Engineer: The target is Peptidase M23 from Gammaproteobacteria: MVQQRNVKPSIFERHMQTGIQVLLVTLIIWAGSELVKLGQQSVVLEERLTIQDLMLQEMRQELKSRGDTYYRTVDSRRELDNIEGRINNLNSRVSALESLR

The starting design is a 94-residue minibinder: SVKDIIVRLYKRTLKEVRPRIFPVEVIIRILIAALDALKAALDDDDDDDDDEEEELEFEIELLEIEIEIARGYLGGFRRLERRVQRKIDDAEDN

Computed backbone of the complex, before any changes:
């Protein structure tokens, strides 16, 4: 029973296979961690864009309302329009979203 | 102006999205290279027992799944980039 020939090629092949397996497992764990981070980043960025779209809609409505106020020459209402513009903008946007459904 | 505020807001979001794209492309390239190397190792390893071949085949499938997930996120970030850029262009036109 000569074990030296089997041990020599078997040990060398096992060290190479073990090294490749360790690198592969490390890569898979690393990639899995990166994919979790990407999923979290994707959700955050999509939520941010949604909020920015809502803020954009509010800003465009407020600018349009202030342009109309200029023609009516009611300057003392600018501060009141800030508060009422936010409320009216939200109501208008909710109604528009409900109509699009 | 309101245009400037809107453009600046979307450009801020674009600055967060764009740096995510290249690292995802790199991750995908690394995973594909590892997948190719593992498939080559499987072809050379005819005399291993069935358990080792099953483990390699499982790891190949896991890499393929991770590549598909990463490609999904890459596509998502590219679509988000295009969507944000389109909104910037629309704001500048109005």
């Amino acid at each position: 029973m000569v074990q030296q020939r089997n041990v020599k090629p078997s040990i060398f092949e096992r060290h190479m296979q073990t090294g490749i397996q360790v690198l592969l497992v490390t890569l898979i764990i690393w990639a899995g961690s990166e994919l979790v981070k990407l999923g979290q980043q994707s959700v955050v960025l999509e939520e941010r864009l949604t909020i920015q779209d809502l803020m954009l809609q509010e800003m465009r409505q407020e600018l349009k309302s202030r342009g109309d106020t200029y023609y009516r020459t009611v300057d003392s209402r600018r501060e009141l329009d800030n508060i009422e513009g936010r409320i009216n903008n939200l109501n208008s946007r909710v109604s528009a979203l409900e109509s699009l459904r | 102006s309101v245009k400037d505020i809107i453009v600046r807001l979307y450009k801020r979001t674009l600055k967060e999205v764009r740096p995510r794209i290249f690292p995802v492309e790199v991750i995908i390239r690394i995973l594909i290279a590892a997948l190719d190397a593992l498939k080559a190792a499987l072809d050379d390893d005819d005399d291993d027992d069935d358990d080792e071949e099953e483990e390699l085949e499982f790891e190949i499938e896991l890499l393929e799944i991770e590549i598909e997930i990463a490609r999904g996120y890459l596509g998502g970030f590219r679509r988000l980039e295009r969507r944000v850029q389109r909104k910037i262009d629309d704001a500048e036109d109005n």

How does it sit?

Analyst: All structures and outcomes here are computed, not measured. Two binder helices lie along a helical stretch of the target, covering its Leu24, Ile28, Leu35, Leu38, Leu45, Leu49 and Leu56. Binder Tyr10 and Thr13 hydrogen-bond to target Asp53 and Gln52, respectively. Each trial mutates the parent, meaning the best binder so far.

Engineer: The first trial makes Glu52→Leu, Asp90→Glu and Ala91→Leu in helix 2, where none has a steady target contact. Should this count as a predicted gain of binding?

Analyst: Yes, it gains, and becomes the parent. Binder Leu91 rests against target Leu56, while Leu52 grazes target Gln17 and Gln21, and Glu90 grazes target Arg60. Extra hydrophobic cover plausibly helps, though no mutation is isolated.

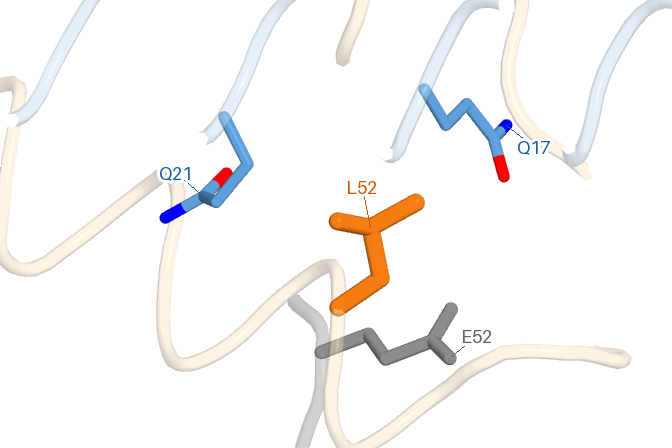
Glu52→Leu near target Gln17 and Gln21, with the old binder overlaid on the new pose, the old side chain gray, the new orange and target residues blue. Throughout, dashed lines are the polar contacts of just the one model drawn; the description keeps to bonds found in a majority of the models.

Engineer: Take Glu16→Ala, Leu38→Asn and Phe77→Ser. Binder Glu16 salt-bridges target Arg48 near target Glu98, binder Leu38 touches target Leu24, and Phe77 covers target Leu38, Ser42 and Leu45. Is predicted affinity better than the parent's?

Analyst: No, far poorer, and no reliable pose emerges. Replacing two hydrophobic side chains with polar ones probably removes important packing.

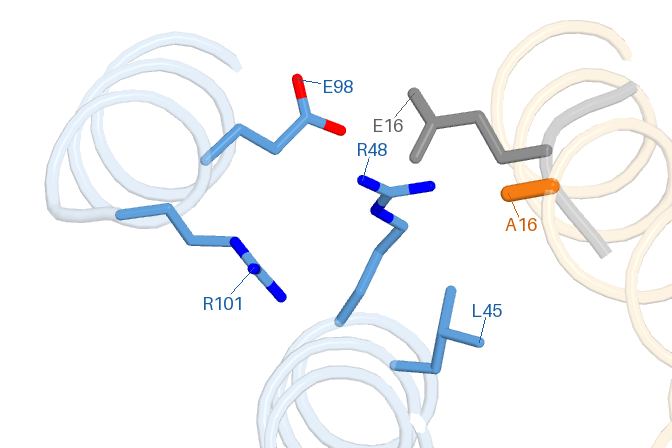
Glu16→Ala with target Leu45, Arg48, Glu98 and Arg101.

Engineer: Next come Glu66→Trp, Ala70→Trp and Leu91→Ile. Glu66 touches target Ala31 and Leu35 and hydrogen-bonds to the target's Gly32 backbone. Ala70 grazes target Leu35, and Leu91 meets target Leu56. Which way, if any, does modelled binding move?

Analyst: Sharply downward, with no dependable placement of the binder. Two tryptophans a turn apart may be too bulky so close to the target helix.

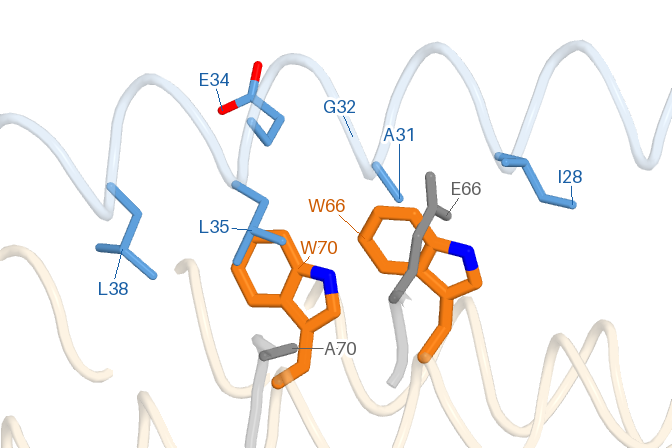
Glu66→Trp and Ala70→Trp around target Ala31, Gly32 and Leu35.

Engineer: What about Leu9→Gln, Tyr10→Glu and Phe77→Tyr? Leu9 contacts target Gln52 and Met55, Tyr10 contacts target Leu49, Gln52, Asp53 and Leu56, and Phe77 sits by target Ser42. Is a gain expected?

Analyst: No, a large loss, without a trustworthy pose. The helix 1 mutations are plausible causes, since they give up nonpolar surface and could put a negative charge beside target Asp53.

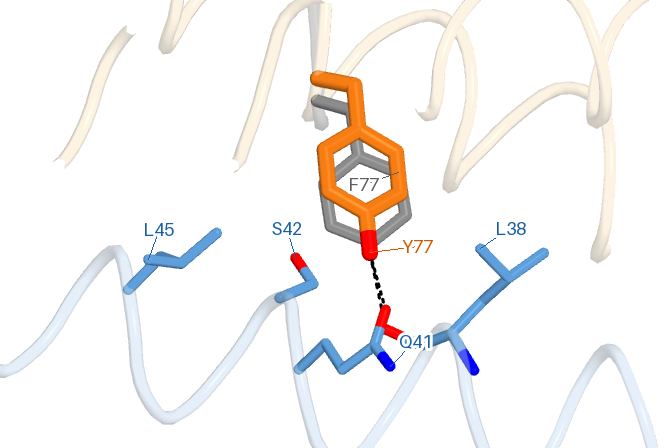
Phe77→Tyr with target Leu38, Gln41, Ser42 and Leu45.

Engineer: Consider Glu16→Gly, Glu59→Ala and Ala70→Gly. Glu16 pairs with target Arg48, Ala70 brushes target Leu35, and Glu59 hydrogen-bonds to target Gln21 while lying against target Leu24 and Ile28. Does computed affinity improve?

Analyst: No, it is much poorer. Gly16 only brushes target Leu45, Ala59 keeps just target Leu24, and Gly70 still grazes target Leu35. Besides the lost contacts, a new glycine in each helix may destabilize the fold.

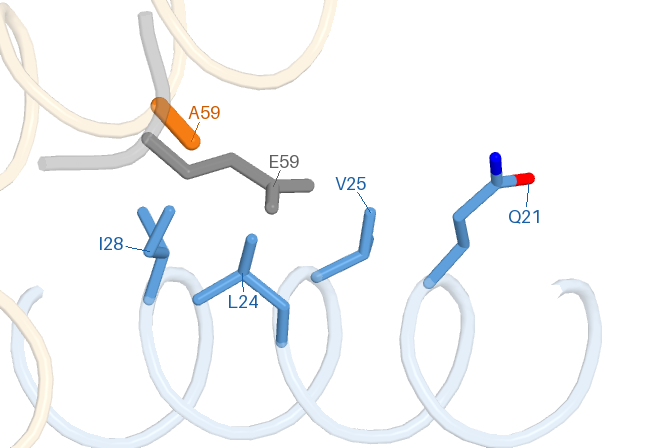
Glu59→Ala with target Gln21, Leu24, Val25 and Ile28.

Engineer: Leu31→Phe changes a contact with target Leu27 and Ala31, and Leu80→Ile one with target Glu46 and Leu49. Where does the pair take predicted binding?

Analyst: Far downward. Phe31 retains only target Ala31, Ile80 only target Leu49, and packing is lost elsewhere too. Both replacements are hydrophobic, so shape seems to matter at one or both sites.

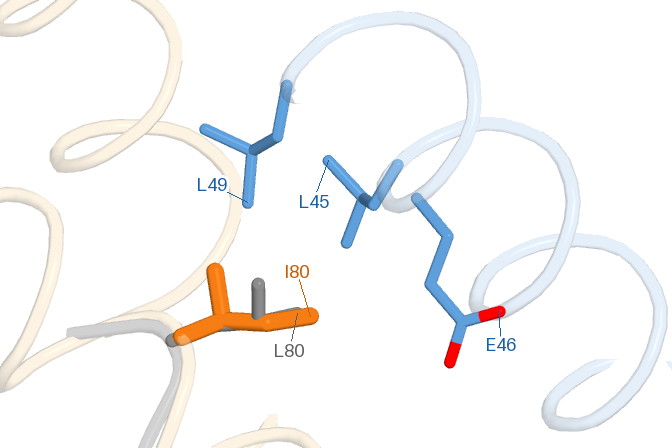
Binder Leu80→Ile with target Leu45, Glu46 and Leu49.

Engineer: Now Ile5→Thr, Ile6→Met and Glu16→Ala, all in helix 1. Ile5 skims target Glu84 and Ile87, Ile6 meets target Leu56 and Met59, and Glu16 has its bridge to target Arg48. Is this a predicted gain?

Analyst: No, it is neutral, so the parent stays. Met6 adds target Gln52 and Met55, Thr5 has no steady contact, and Ala16 loses the bridge. Either that bridge is worth little, perhaps because target Glu98 repels the glutamate, or the methionine compensates.

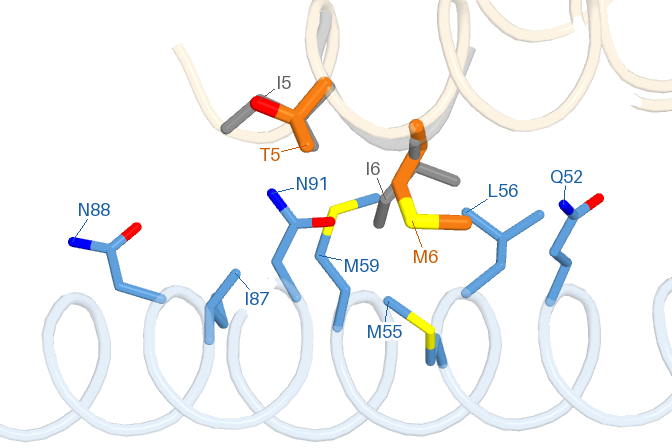
Ile6→Met and Ile5→Thr near target Gln52, Met55, Leu56, Met59 and Ile87.

Engineer: Another trial combines Glu59→Arg, Leu80→Tyr and Leu91→Met. Glu59 contacts target Gln21, Leu24 and Ile28, binder Leu80 target Glu46 and Leu49, and Leu91 target Leu56. Does modelled affinity beat the parent's?

Analyst: No, it is far poorer. Tyr80 adds a hydrogen bond to target Glu46, but Arg59 keeps only target Ile28 and Met91 leaves target Leu56. Binder Tyr10 also loses target Leu49, and binder Arg83 its bridge to target Asp53. The disruption apparently outweighs the new bond.

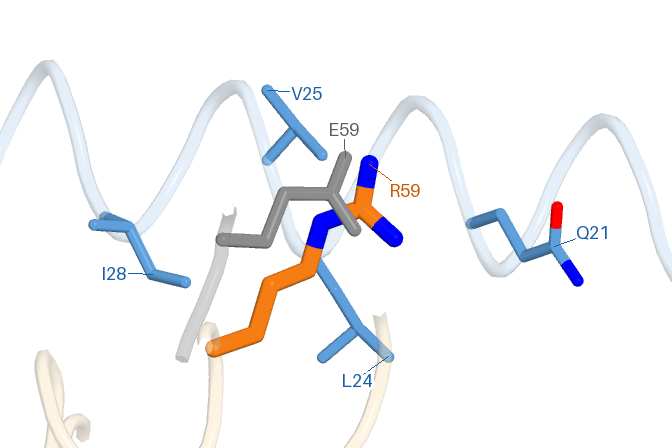
Glu59→Arg with target Gln21, Leu24, Val25 and Ile28.

Engineer: How about Val2→Pro and Pro23→Lys? Val2 touches target Met59, while Pro23 has no steady partner. In what direction is binding expected to move?

Analyst: Upward, and this becomes the parent. Pro2 touches target Met59 and Leu80, Lys23 salt-bridges target Glu34, and binder Arg83 gains a bridge to target Glu46. Proline lacks the backbone hydrogen that helices use for bonding, so it suits a helix's start better than its middle. Both helix stability and charge pairing may contribute.

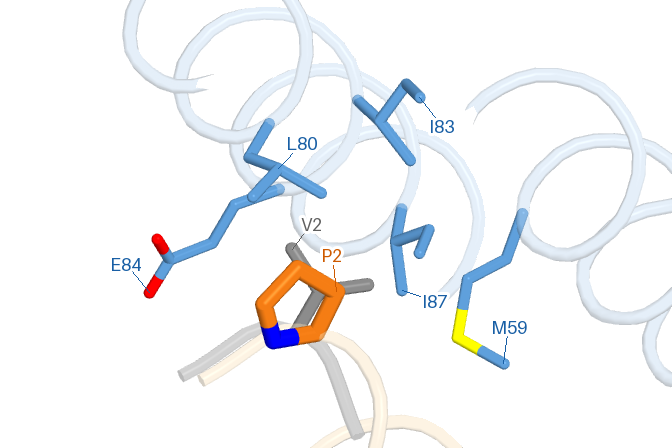
Val2→Pro with target Met59, Leu80, Ile83, Glu84 and Ile87.

Engineer: Then Lys15→Ala, Ala41→Met and Glu59→His. Of these, only Glu59 steadily engages the target, at its Gln21 and Ile28. Should we expect a gain?

Analyst: No, predicted binding is neutral. His59 shifts onto target Leu24, and the other two remain out of contact. The hydrogen bond to target Gln21 therefore looks replaceable.

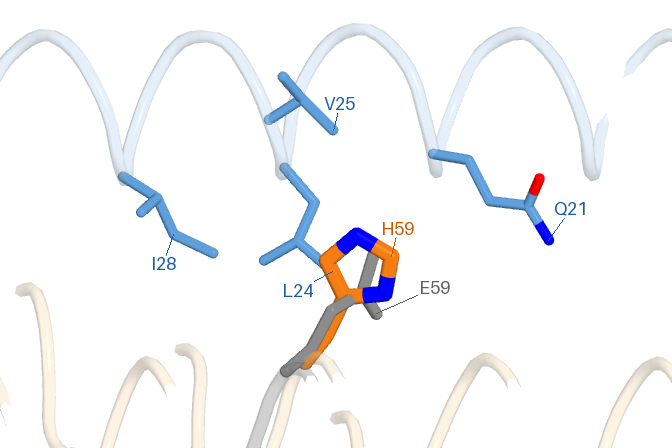
Glu59→His with target Gln21, Leu24, Val25 and Ile28.

Engineer: Take Arg12→Glu, Leu38→Val and Glu61→Ala. Arg12 skims target Arg48, Asn91 and Ser95, binder Leu38 meets target Leu24, and Glu61 has no steady contact. Is computed affinity better?

Analyst: No, about equal. Val38 still reaches target Leu24, while Glu12 and Ala61 make no lasting contact. A smaller hydrophobic side chain seems sufficient at binder position 38.

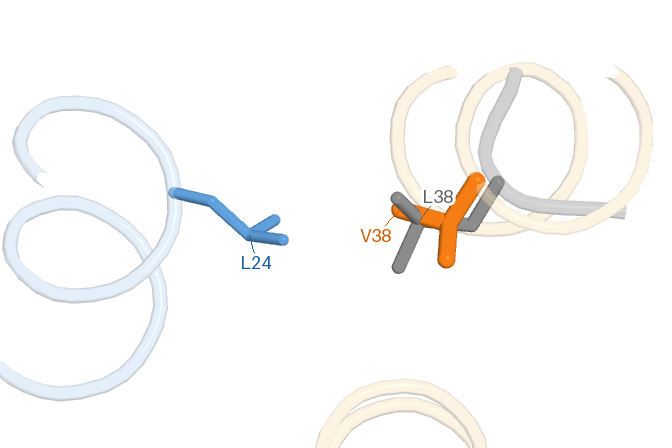
Binder Leu38→Val beside target Leu24.

Engineer: Next are Leu38→Ile, Tyr73→Phe and Phe77→Tyr. Binder Leu38 touches target Leu24, Tyr73 target Leu35 and Gly39, and Phe77 target Leu38 and Ser42. Which way does modelled binding go?

Analyst: It stays about level. All three keep those partners, and Tyr77 adds hydrogen bonding to the target backbone at Leu38 and Ser42. The rings probably matter more than their hydroxyls. This also points to the mutations at binder Leu9 and Tyr10 in the earlier loss involving Phe77→Tyr.

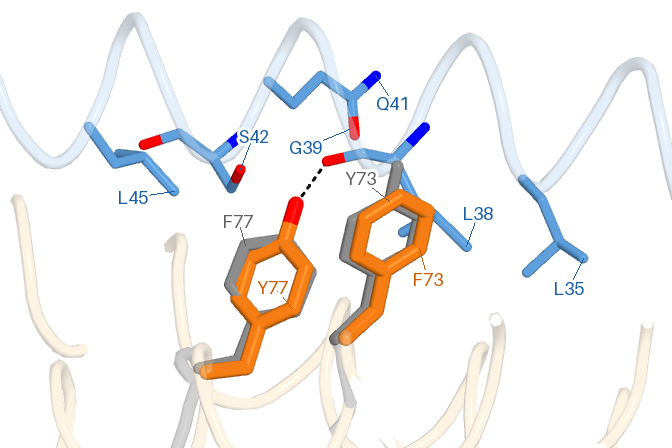
Phe77→Tyr and Tyr73→Phe along target Leu35, Leu38, Gly39 and Ser42.

Engineer: With Lys3→His and Phe22→Ala, the old lysine grazes target Met59 and the phenylalanine has no steady contact. Is this variant predicted to gain binding?

Analyst: No, it is neutral. His3 grazes the same methionine and Ala22 stays clear, suggesting that both positions are peripheral.

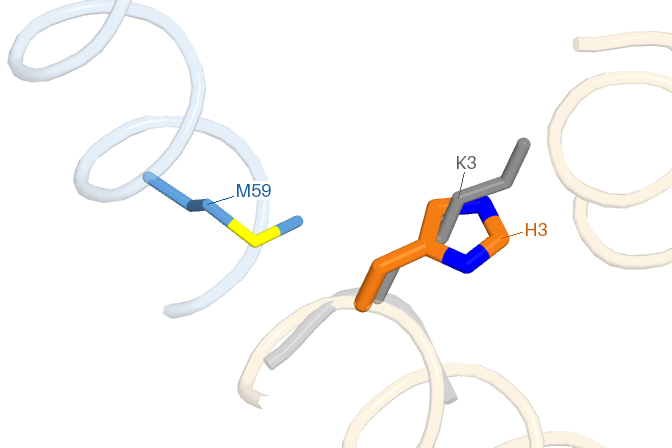
Lys3→His beside target Met59.

Engineer: Consider Ile5→Thr with Glu66→Leu. Ile5 rests on target Glu84, while Glu66 lies against target Ile28, Ala31 and Leu35 and bonds to the target's Gly32 backbone. Does expected affinity improve?

Analyst: No, it is about the same. Thr5 loses its contact, and Leu66 keeps target Ile28 and Leu35 without the hydrogen bond. Packing by a medium-sized side chain may be enough there.

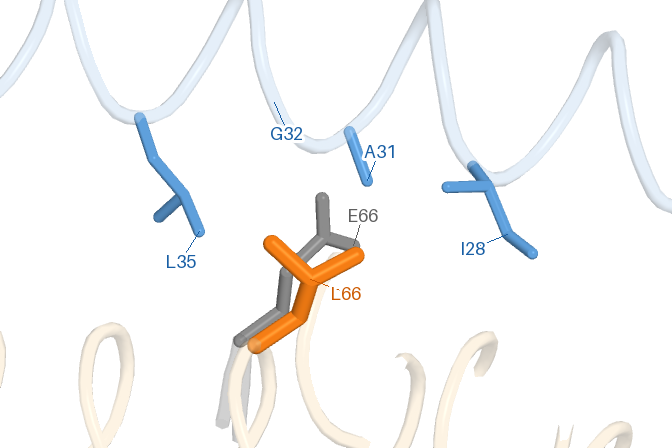
Glu66→Leu with target Ile28, Ala31, Gly32 and Leu35.

Engineer: Asp48→Lys alters a loop residue with no steady contact, and Phe77→Met replaces the ring on target Leu38 and Ser42. How does predicted binding move?

Analyst: Downward. Lys48 stays off the target, Met77 only skims target Ser42 and Leu45, and binder Tyr10 loses its bond to the target's Gln52 backbone. Losing the ring is the likelier cause, though the charge reversal cannot be excluded.

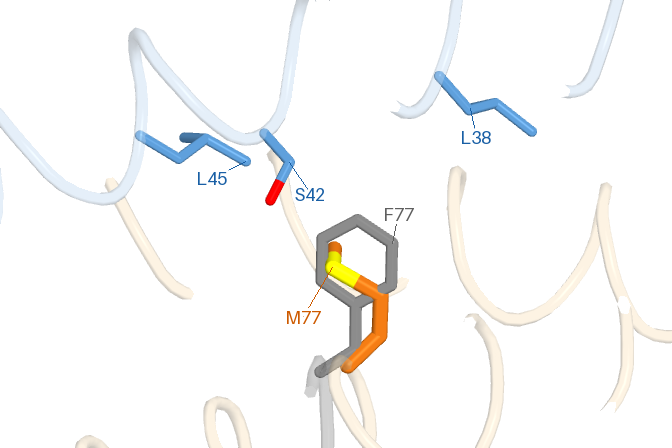
Phe77→Met with target Leu38, Ser42 and Leu45.

Engineer: What of Val24→Glu, Ala34→Leu and Arg83→Asn? Val24 touches target Leu38, Ala34 brushes target Leu27, and Arg83 lies over target Leu49, bridging to target Glu46 and Asp53. Does this count as a computed gain?

Analyst: No, a large loss, with no reliable pose to explain it. A buried charge, crowding and lost salt bridges are all possible.

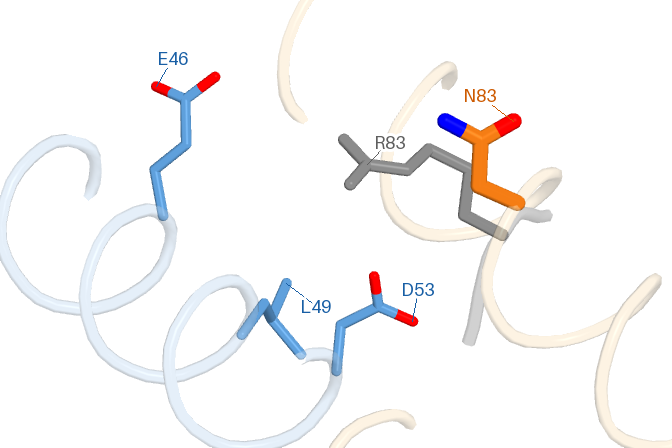
Arg83→Asn with target Glu46, Leu49 and Asp53.

Engineer: Which design comes out best overall?

Analyst: The one carrying Glu52→Leu, Asp90→Glu, Ala91→Leu, Val2→Pro and Pro23→Lys, which is predicted to bind far better than the start: SPKDIIVRLYKRTLKEVRPRIFKVEVIIRILIAALDALKAALDDDDDDDDDLEEELEFEIELLEIEIEIARGYLGGFRRLERRVQRKIDELEDN

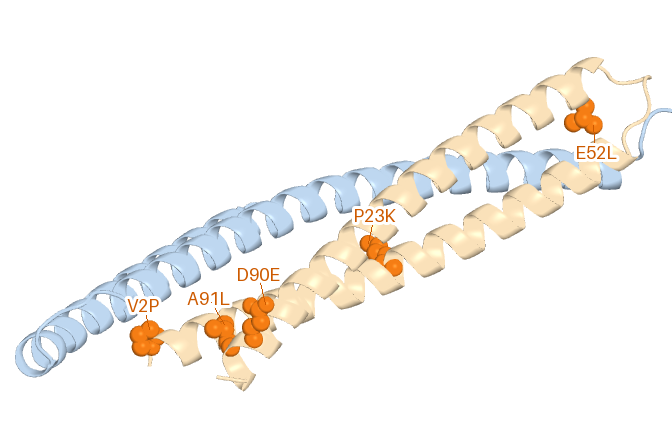
The final complex, with the target pale blue, the binder pale orange and side chains that differ from the start as orange spheres.

Engineer: So what does this target want from a binder?

Analyst: The predictions favor continuous, well-fitted cover of its leucine-rich helix. Because mutations come in groups, the preferences at each position are inferences.

On the binder, they favor Leu9 and Tyr10 around target Gln52, leucines at 31 and 80, and Leu91 reaching target Leu56. Aromatic rings suit binder positions 73 and 77, where the target's small Gly39 and Ser42 leave room, and either phenylalanine or tyrosine serves. Binder position 38 accepts leucine, valine or isoleucine. Alongside this packing, the predictions favor positive charges facing target acids, with binder Lys23 at target Glu34 and binder Arg83 between target Glu46 and Asp53.

They disfavor designs that put polar residues on hydrophobic contacts, tryptophans at binder positions 66 and 70 together, or glycine or proline in mid-helix. An added hydrogen bond is no substitute for keeping the packing intact.